# Fitting an antibody to a winged helix DNA-binding protein

How does an antibody grip a surface that is both highly charged and partly oily? This site on a winged helix DNA-binding protein from Actinomycetes sets arginine-rich loops, dotted with aspartates, beside hydrophobic side chains on and between helices. Burying the oily groups is favorable, but a charge that gives up its water needs a partner in return.

Target sequence: MDDKLEVAMKEAVSAVPAQPESVDWLTFARDRRDDGNTTMFMAMRSVMRLQQHMTSVLERELKEHFEMNLTDFLMLKTLQMSDDGTRLLSRVAWHLLVHATTVTIATDRLEVRGLLYRHAHPRDRRARCVTITEEGRAVVDSATEKLGGCGFGMPGLDAGTARTLVELLAPVRRTAGDLDRSH

Starting antibody Fv: VH: EVQLVESGGGLVQPGRSLRLSCTASGFNFRFYRMSWVRQAPGKGLEWVAEISYLVDGAHTEYAESVKGRFTISRDDSKSIVYLQMNSLRTEDTALYYCTRVEEHESRRGGLAYFYMDVWGKGTTVTVSS VL: DIQMTQSPSSVSASVGDRVTITCRASQSISTYLNWYQQKPGKAPKLLIYAASSLQSGVPSRFSGSGSGTDFTLTISSLQPEDFASYFCQQDYEVTYTFGGGTKVEME

Here is the predicted structure of the unmutated complex.
């Protein structure tokens, strides 16, 4: 869809009276003083809705231009961000926070494409490592540039506001155990 | 709060079987290796068995003294690790601890340190005639 | 299996003493060595991992050093709660092994 047409369609939707769900929720929260459950519900729903929108945009761009899904991209990105492109598969699974079968399927898919390879840990035959290839690095570099061009599915979020968001979420993620695993 | 609670210990005759359970809480169980360590009365610590992550295939390893007789398994949906002990011998008499094995990955990928950072209180197994 | 030899098997010490416990591996294990404390009737507690890294919540009077085959646990100034048994353990191989332990007793 043309970007100008998409913007015009969004402007037309904005000219229609706000949906009761979107406007009534904000107004409802303001009118009900000191209801912590309502505020927490709104925060949870905002994060969930944004995650759904981001996932939709990122999946579409990755499939269209790179023939991969978000899990594939995040796996390669996680490997690229390590010092030598190698990570324990268990650590990759932890970073992705998905079921083991999802990690296995993504690993199989990327290995067939030559973007990464699995190998045994040199000292512990129960552990597996994955290493990104030069082709994998090239693909993830191009994908990162492309996704950066669309704000990683968060249009209108500038760098300063993004930094603030990261800071606001950090204590919650730490309490949930998302930041405490040793690296 | 991180907890490991063992159960299933008891008094059994040689040649019999016993199944130990360890219920984990307060952490994301599927991201940790789990081990069993035993301690005979008045003796030191002896590692018994370990089970790895499901994403790695849930591979197991055993001390030579129990290989072929003991089986470790895990149920990530219930956050439980089991130790099936068959063909028990008097020398298996011990306090059995369930342990969580933490992983510290170095910045050079694939290098990891493993250590038992959480221990249960243990469950006693006595094998005598 | 990698054999872990601890010495001494016991040591008598007073509060305030510097106590040194050694652990020797039958082959080089780089820095893949952990130290545990066990008080009577209690489960073991991790003190040190990776030869020298202090576990969270462990007092700074505990320190570990060494690499290869020779490792040392040091208590710089013994406290009343430090009378316990101490065990080294290697994680170099998949078949972990413990040292025989060192009992630190009140003199």
């Amino acid at each position: 869809m043309d970007d100008k047409l998409e913007v015009a369609m969004k402007e037309a939707v904005s000219a229609v009276p706000a949906q009761p769900e979107s406007v009534d929720w904000l107004t409802f929260a303001r009118d009900r003083r000191d209801d912590g459950n309502t505020t927490m519900f709104m925060a949870m729903r905002s994060v969930m809705r944004l995650q759904q929108h981001m996932t939709s945009v990122l999946e579409r761009e990755l499939k269209e231009h790179f023939e991969m899904n978000l899990t594939d991209f995040l796996m390669l990105k996680t490997l690229q961000m390590s010092d030598d492109g190698t990570r324990l598969l268990s650590r990759v699974a932890w970073h992705l926070l998905v079921h083991a079968t999802t990690v296995t399927i993504a690993t199989d898919r990327l290995e067939v494409r030559g973007l990464l390879y699995r190998h045994a840990h040199p000292r512990d035959r129960r552990a597996r490592c994955v290493t990104i290839t030069e082709e994998g690095r090239a693909v993830v570099d191009s994908a990162t540039e492309k996704l950066g061009g669309c704000g990683f599915g968060m249009p209108g979020l500038d760098a300063g506001t993004a930094r603030t968001l990261v800071e606001l979420l950090a204590p919650v993620r730490r309490t949930a155990g998302d930041l405490d695993r040793s690296h | 709060e991180v907890q490991l609670v063992e159960s299933g210990g008891g008094l059994v005759q040689p040649g019999r079987s016993l199944r130990l359970s360890c219920t984990a809480s307060g952490f994301n169980f599927r991201f940790y290796r789990m081990s069993w360590v035993r301690q005979a009365p008045g003796k030191g610590l002896e590692w018994v068995a370990e089970i790895s992550y499901l994403v790695d295939g849930a591979h197991t390893e055993y001390a030579e003294s129990v290989k072929g007789r003991f089986t470790i398994s895990r149920d990530d949906s219930k956050s439980i690790v089991y130790l099936q002990m068959n063909s028990l011998r008097t020398e298996d008499t011990a306090l059995y601890y369930c342990t969580r094995v933490e992983e510290h990955e170095s910045r050079r990928g694939g290098l990891a340190y493993f250590y038992m950072d959480v221990w249960g209180k243990g469950t006693t197994v006595t094998v005598s005639s | 299996d990698i054999q872990m030899t601890q010495s001494p098997s016991s040591v008598s010490a007073s509060v305030g003493d510097r106590v040194t416990i050694t652990c020797r591996a039958s082959q080089s294990i780089s820095t893949y060595l952990n130290w545990y404390q066990q008080k009577p009737g209690k489960a073991p507690k991790l003190l040190i991992y990776a030869a020298s890294s202090l576990q969270s919540g462990v007092p700074s009077r505990f320190s570990g050093s060494g690499s290869g085959t020779d490792f040392t646990l040091t208590i710089s100034s013994l406290q009343p709660e430090d009378f316990a048994s101490y065990f080294c353990q290697q994680d170099y191989e998949v078949t972990y092994t413990f040292g025989g332990g060192t009992k630190v007793e009140m003199e």

Every structure and binding outcome here is predicted by computation, not measured. The prefixes H: and L: mark the antibody's heavy and light chains, and target residues have no prefix. Numbering is sequential along each chain. Each trial makes one replacement in the incumbent, the best design so far.

## CDR-H1 and CDR-L3

Trial 1 changes H:Arg33 to Tyr in CDR-H1. The arginine forms a salt bridge with Asp124 but lies near the like charge of Arg126. How should the variant rank against the incumbent?

Prediction: Far below it. No reliable binding pose emerges. Losing the bridge probably costs much more than relieving the repulsion gains.

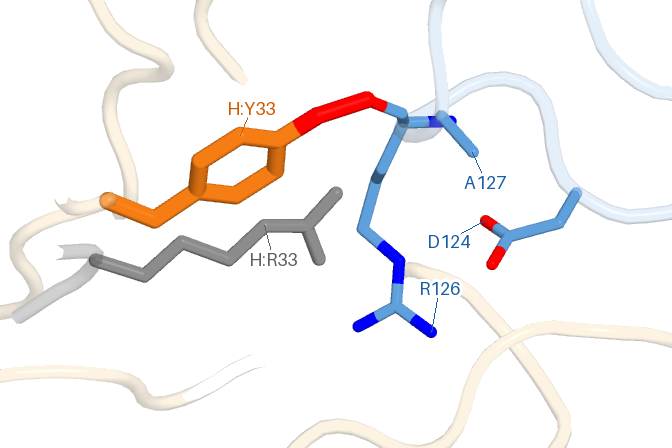
H:Arg33 to Tyr is shown beside Asp124, Arg126 and Ala127, with the old side chain gray, the new one orange and target residues blue. Here and below, any dashes link polar atoms that lie close in one sampled model; the text follows the consensus of the predictions, so the two can differ.

Trial 2 changes H:Asn28 to His, at a CDR-H1 position that grazes Leu97. Is the variant at least as good as the incumbent?

Prediction: Yes, it roughly matches it, and a tie leaves the incumbent in place. Histidine brushes Trp94, Leu97, Ala176 and Gly177, while H:Glu103 gains a salt bridge with Arg91. These additions apparently bring little net benefit.

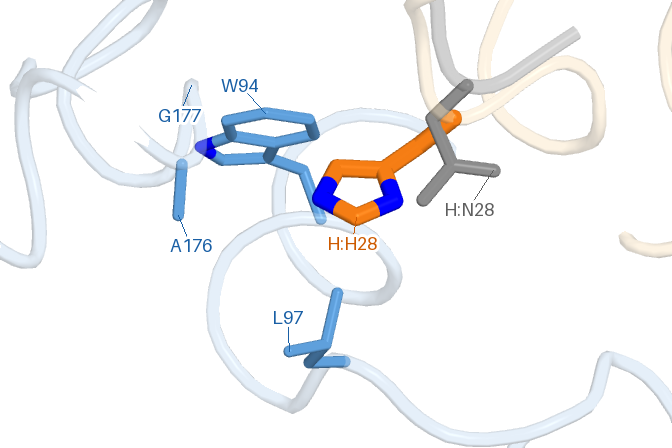
H:Asn28 to His is shown with Trp94, Leu97, Ala176 and Gly177.

Trial 3 changes L:Tyr96 to Asp in CDR-L3, where the tyrosine only just reaches Arg126. Does the variant hold the target more tightly?

Prediction: Seemingly not; its grip stays similar. Aspartate makes no lasting target contact. An opposite charge seems of little use on a side chain too short to reach its partner.

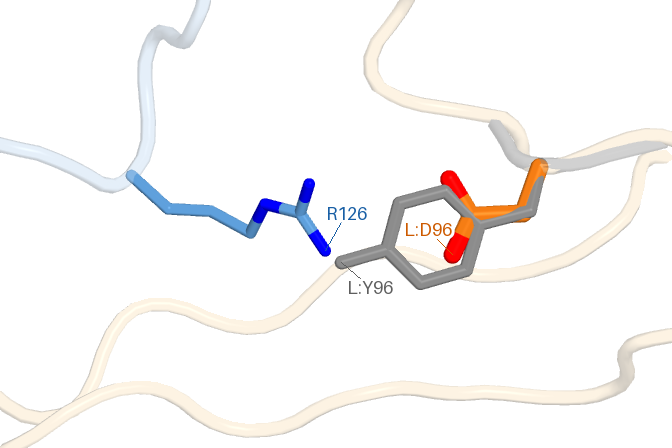
L:Tyr96 to Asp is shown with Arg126.

Trial 4 changes H:Arg33 to Ala, trimming the side chain near Asp124 and Arg126 to a methyl group. Where should this variant rank?

Prediction: Far below the incumbent. The antibody cannot be placed with confidence. Since small alanine and bulky tyrosine fare alike, the missing salt bridge is a likelier cause than crowding.

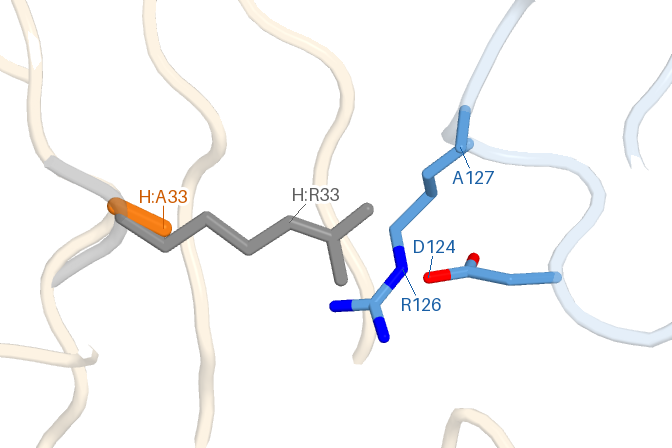
H:Arg33 to Ala is laid onto the incumbent's pose beside Asp124, Arg126 and Ala127.

Trial 5 changes H:Arg30 to Ile in CDR-H1. The arginine lightly touches Leu97, Val98 and His99. Does the variant meet the incumbent's standard?

Prediction: No, it falls short, and its pose is uncertain. Such faint contacts do not explain the loss, though a branched hydrophobic residue may suit this loop less well than a long, charged one.

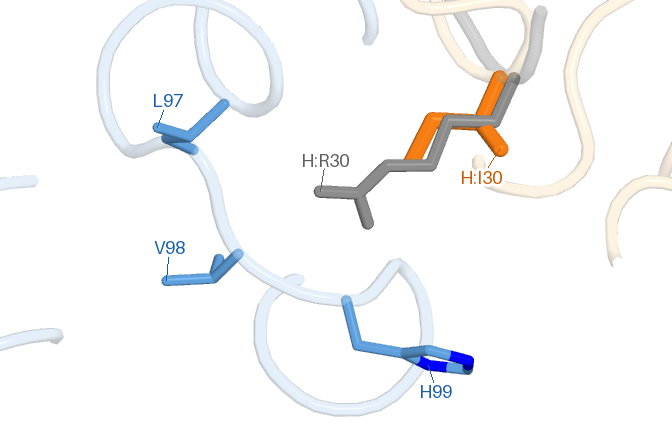
H:Arg30 to Ile is shown with Leu97, Val98 and His99.

## Around the Arg123 to Arg126 loop

Trial 6 changes L:Val94 to Gly in CDR-L3. Valine rests against Asp124 and Arg126 and makes a backbone hydrogen bond to Arg126. Does the grip tighten?

Prediction: Seemingly yes, and the variant becomes the incumbent. Glycine keeps the hydrogen bond without the packing. Elsewhere, H:Arg107 stops packing against Asp83, and H:Gly109 loses its backbone bond to Asp84. Lost contacts cannot account for a gain, but glycine's flexibility may let the loops meet with less strain.

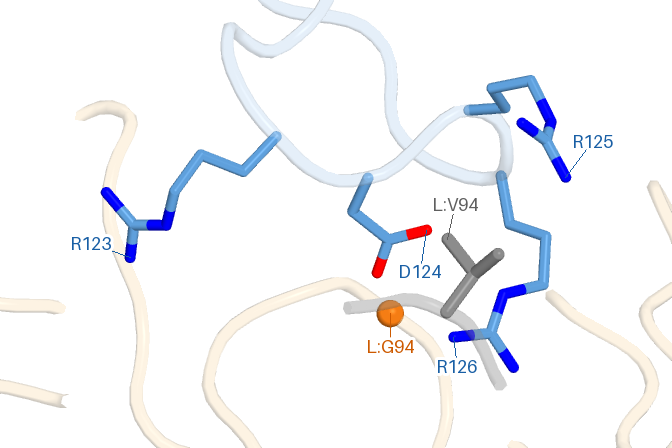
L:Val94 to Gly is shown with Arg123, Asp124, Arg125 and Arg126.

Trial 7 changes the neighboring L:Glu93 to Leu. The glutamate makes only glancing contact with Arg123 and Asp124. How should this rank against the new incumbent?

Prediction: Far below it, with no dependable pose. The direct contacts are too slight to explain this. The negative charge may complement the arginine-rich loop from a distance, or leucine may disturb the shape of CDR-L3.

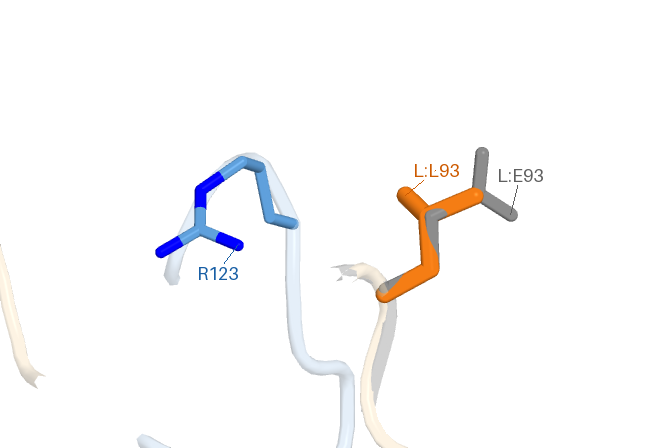
L:Glu93 to Leu is shown with Arg123.

Trial 8 changes H:Phe114 to Tyr, adding a hydroxyl to a CDR-H3 ring that skims Asp124. Is the variant at least the incumbent's equal?

Prediction: Yes, and it surpasses it, so the replacement is carried forward. Tyrosine lightly touches Leu88 and Asp124. Meanwhile H:Thr60 gains a backbone hydrogen bond to Arg125, and H:Leu111 settles against His121. The more polar ring may suit these charged surroundings and help seat other residues.

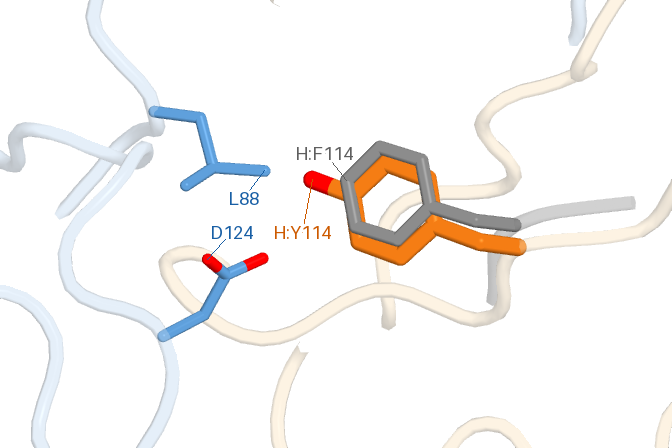
H:Phe114 to Tyr is shown with Leu88 and Asp124.

Trial 9 changes L:Tyr92 to Ser in CDR-L3. Tyrosine lies against Arg123 and makes a backbone hydrogen bond to it. Does the variant hold on more firmly?

Prediction: Seemingly not; its hold is similar, and the incumbent stays. Serine keeps the hydrogen bond but loses the packing. H:Phe31 gains contact with Ala93, while H:Leu111 loses contact with Pro122. The ring appears dispensable, perhaps because the backbone does the useful work.

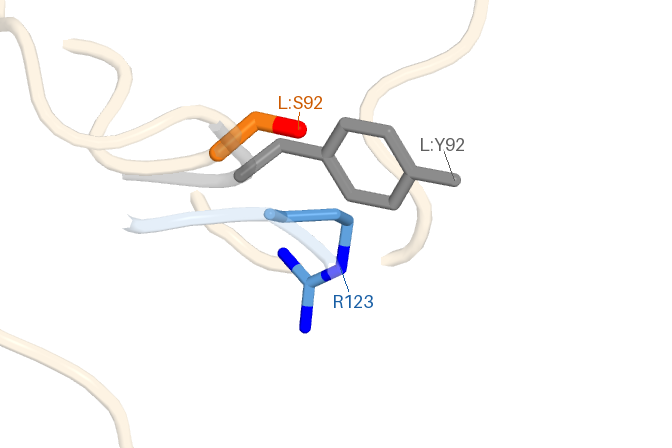
L:Tyr92 to Ser is shown with Arg123.

## CDR-H2 and CDR-H1

Trial 10 changes H:Tyr53 to Thr in CDR-H2, where the tyrosine presses against Ser90 in a target helix. Where does the variant belong in the ranking?

Prediction: Above the incumbent, which it replaces. Threonine scarcely reaches Ser90. H:Phe31 gains packing against Ala93, and H:Asp56 loses packing against Arg128. A smaller side chain may let the nearby binder surface fit the helix more comfortably.

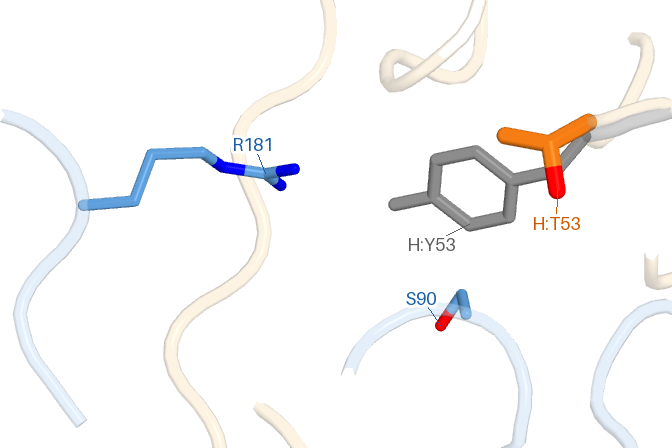
H:Tyr53 to Thr is shown with Ser90 and Arg181.

Trial 11 changes H:Arg30 to Lys. In the present incumbent, this arginine donates a hydrogen bond to the backbone of Val98. Does lysine do at least as well?

Prediction: Yes, it about matches it, and arginine stays. Lysine merely brushes Val98 and His99, so the hydrogen bond seems unnecessary. Taken with the isoleucine result, this suggests that positive charge or a long, flexible side chain is what counts.

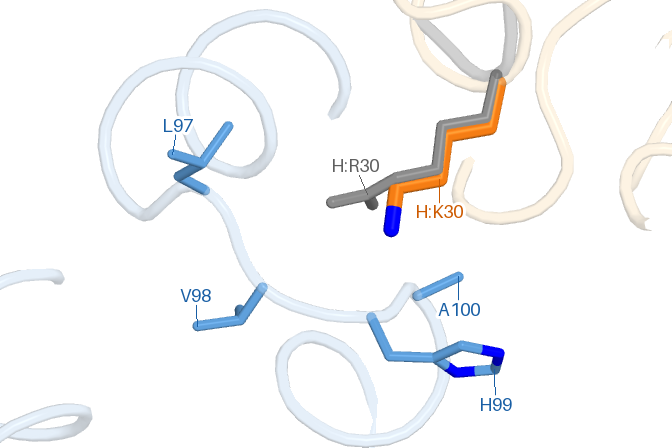
H:Arg30 to Lys is shown with Leu97, Val98, His99 and Ala100.

Trial 12 changes H:Arg33 to Lys, at the position that bridges to Asp124 close to Arg126. Is the target held more tightly?

Prediction: Seemingly not; the grip loosens. Lysine retains the bridge and remains near Arg126. H:Gly110 gains a backbone hydrogen bond to His121, while H:Ser52 loses packing against Arg126. Charge probably explains why lysine keeps a pose where tyrosine and alanine do not, but arginine's reach and flat guanidinium group may give better bonding geometry.

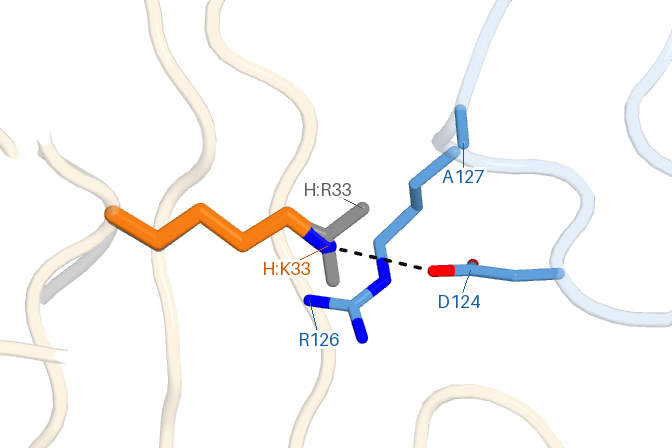
H:Arg33 to Lys is shown with Asp124, Arg126 and Ala127.

Trial 13 changes H:Phe31 to Met in CDR-H1. Phenylalanine nestles against Ala93, Trp94 and Leu97 and makes a backbone hydrogen bond to Arg181. How should the variant rank?

Prediction: Below the incumbent. Methionine covers the same hydrophobic residues, but the bond to Arg181 disappears. A rigid ring may both fill this patch better and hold the backbone in position.

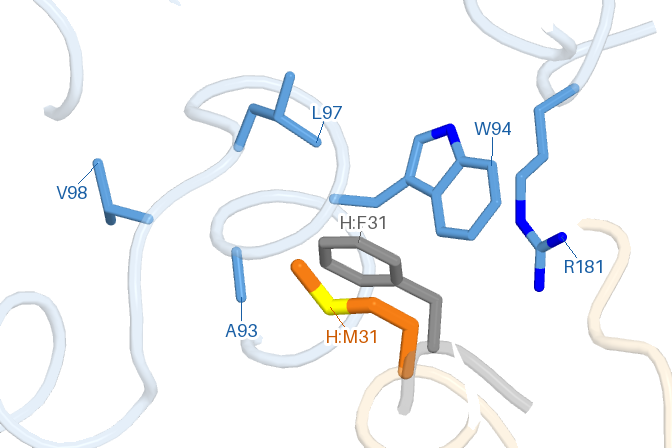
H:Phe31 to Met is shown with Ala93, Trp94, Leu97, Val98 and Arg181.

Trial 14 changes H:Leu54 to Val in CDR-H2, where leucine leans on Ala100. Does the variant reach the bar set by the incumbent?

Prediction: Yes, it draws about level, without displacing it. Valine still meets Ala100, so either hydrophobic side chain seems sufficient. H:His104 gains packing and a hydrogen bond with His183, and H:Arg107 bridges to Asp83, with no evident advantage.

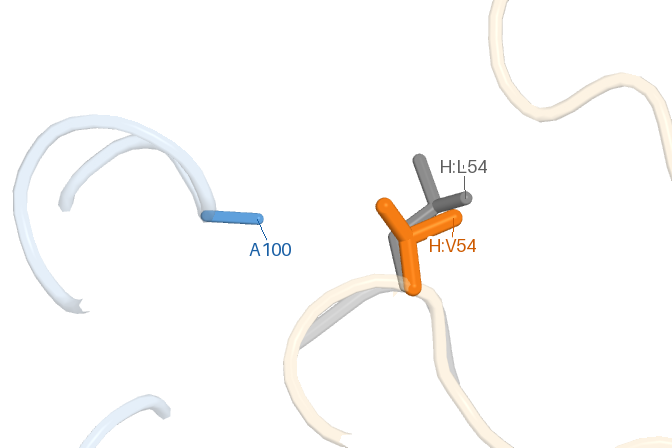
H:Leu54 to Val is shown with Ala100.

## CDR-H3 and the target's C-terminal tail

Trial 15 changes H:Glu102 to Tyr. The glutamate forms a salt bridge with Arg181. Does the variant grip harder?

Prediction: Seemingly not; its grip is much the same, and glutamate stays. Tyrosine packs against Arg181 and H:Asp117 takes over the bridge, although the like charge of H:Arg100 is now nearby. H:Phe31 loses its bond to Arg181, and H:Tyr32 its packing there. H:Val55 gains packing with Ser90 as H:Glu103 loses it with Arg91. The gains and losses plausibly cancel.

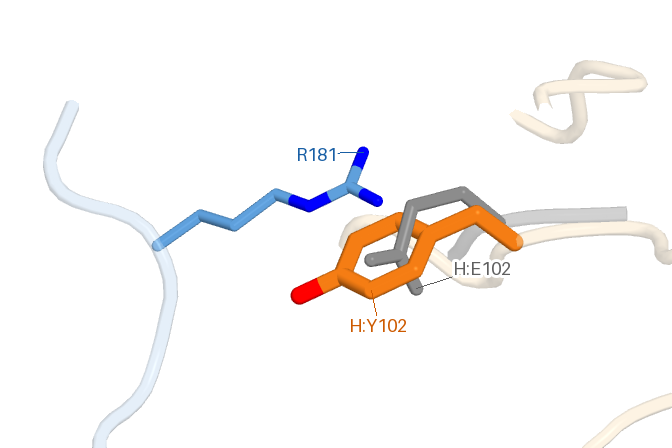
H:Glu102 to Tyr is shown with Arg181.

Trial 16 changes H:Ser106 to Leu. The serine has no persistent contact with the target. Where should the variant stand?

Prediction: About level with the incumbent, which remains. Leucine finds no steady partner either, though H:Arg107 gains a salt bridge with Asp83. Extra hydrophobic surface presumably offers little when it has nothing to cover.

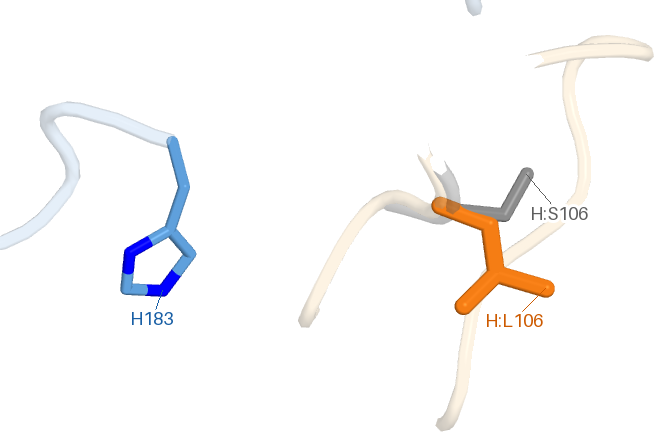
H:Ser106 to Leu is shown with His183.

## The whole interface

The best design overall combines L:Val94 to Gly, H:Phe114 to Tyr and H:Tyr53 to Thr. It is predicted to bind far better than the start, and its interface is modelled with confidence.

Final sequence: VH: EVQLVESGGGLVQPGRSLRLSCTASGFNFRFYRMSWVRQAPGKGLEWVAEISTLVDGAHTEYAESVKGRFTISRDDSKSIVYLQMNSLRTEDTALYYCTRVEEHESRRGGLAYYYMDVWGKGTTVTVSS VL: DIQMTQSPSSVSASVGDRVTITCRASQSISTYLNWYQQKPGKAPKLLIYAASSLQSGVPSRFSGSGSGTDFTLTISSLQPEDFASYFCQQDYEGTYTFGGGTKVEME

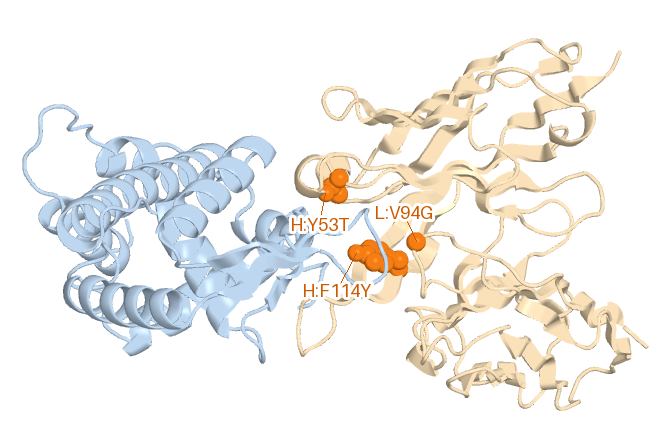
The final complex is shown with the target pale blue, the binder pale orange and the side chains that differ from the start as orange spheres.

What does this target want from a binder? The predictions favor arginine at H:33 facing Asp124, and phenylalanine at H:31 against Ala93, Trp94 and Leu97. They also favor keeping glutamate at L:93 and a long, basic side chain at H:30. Aliphatic residues at H:54 and H:55 cover the area around Ala100. Acids meet the target's arginines, with H:Glu50 at Arg126, H:Glu61 at Arg125, H:Glu103 at Arg91 and H:Glu105 at Arg87, although no trial replaces these acids.

Fit appears to matter more than added contacts: the predictions prefer glycine at L:94, compact threonine at H:53 and tyrosine at H:114. They argue against restoring bulk at L:94 or H:53, exchanging H:Phe31 for methionine, or replacing H:Arg33 even with lysine. They also warn against branched hydrophobic residues at H:30 and L:93, however lightly those positions seem to touch the target.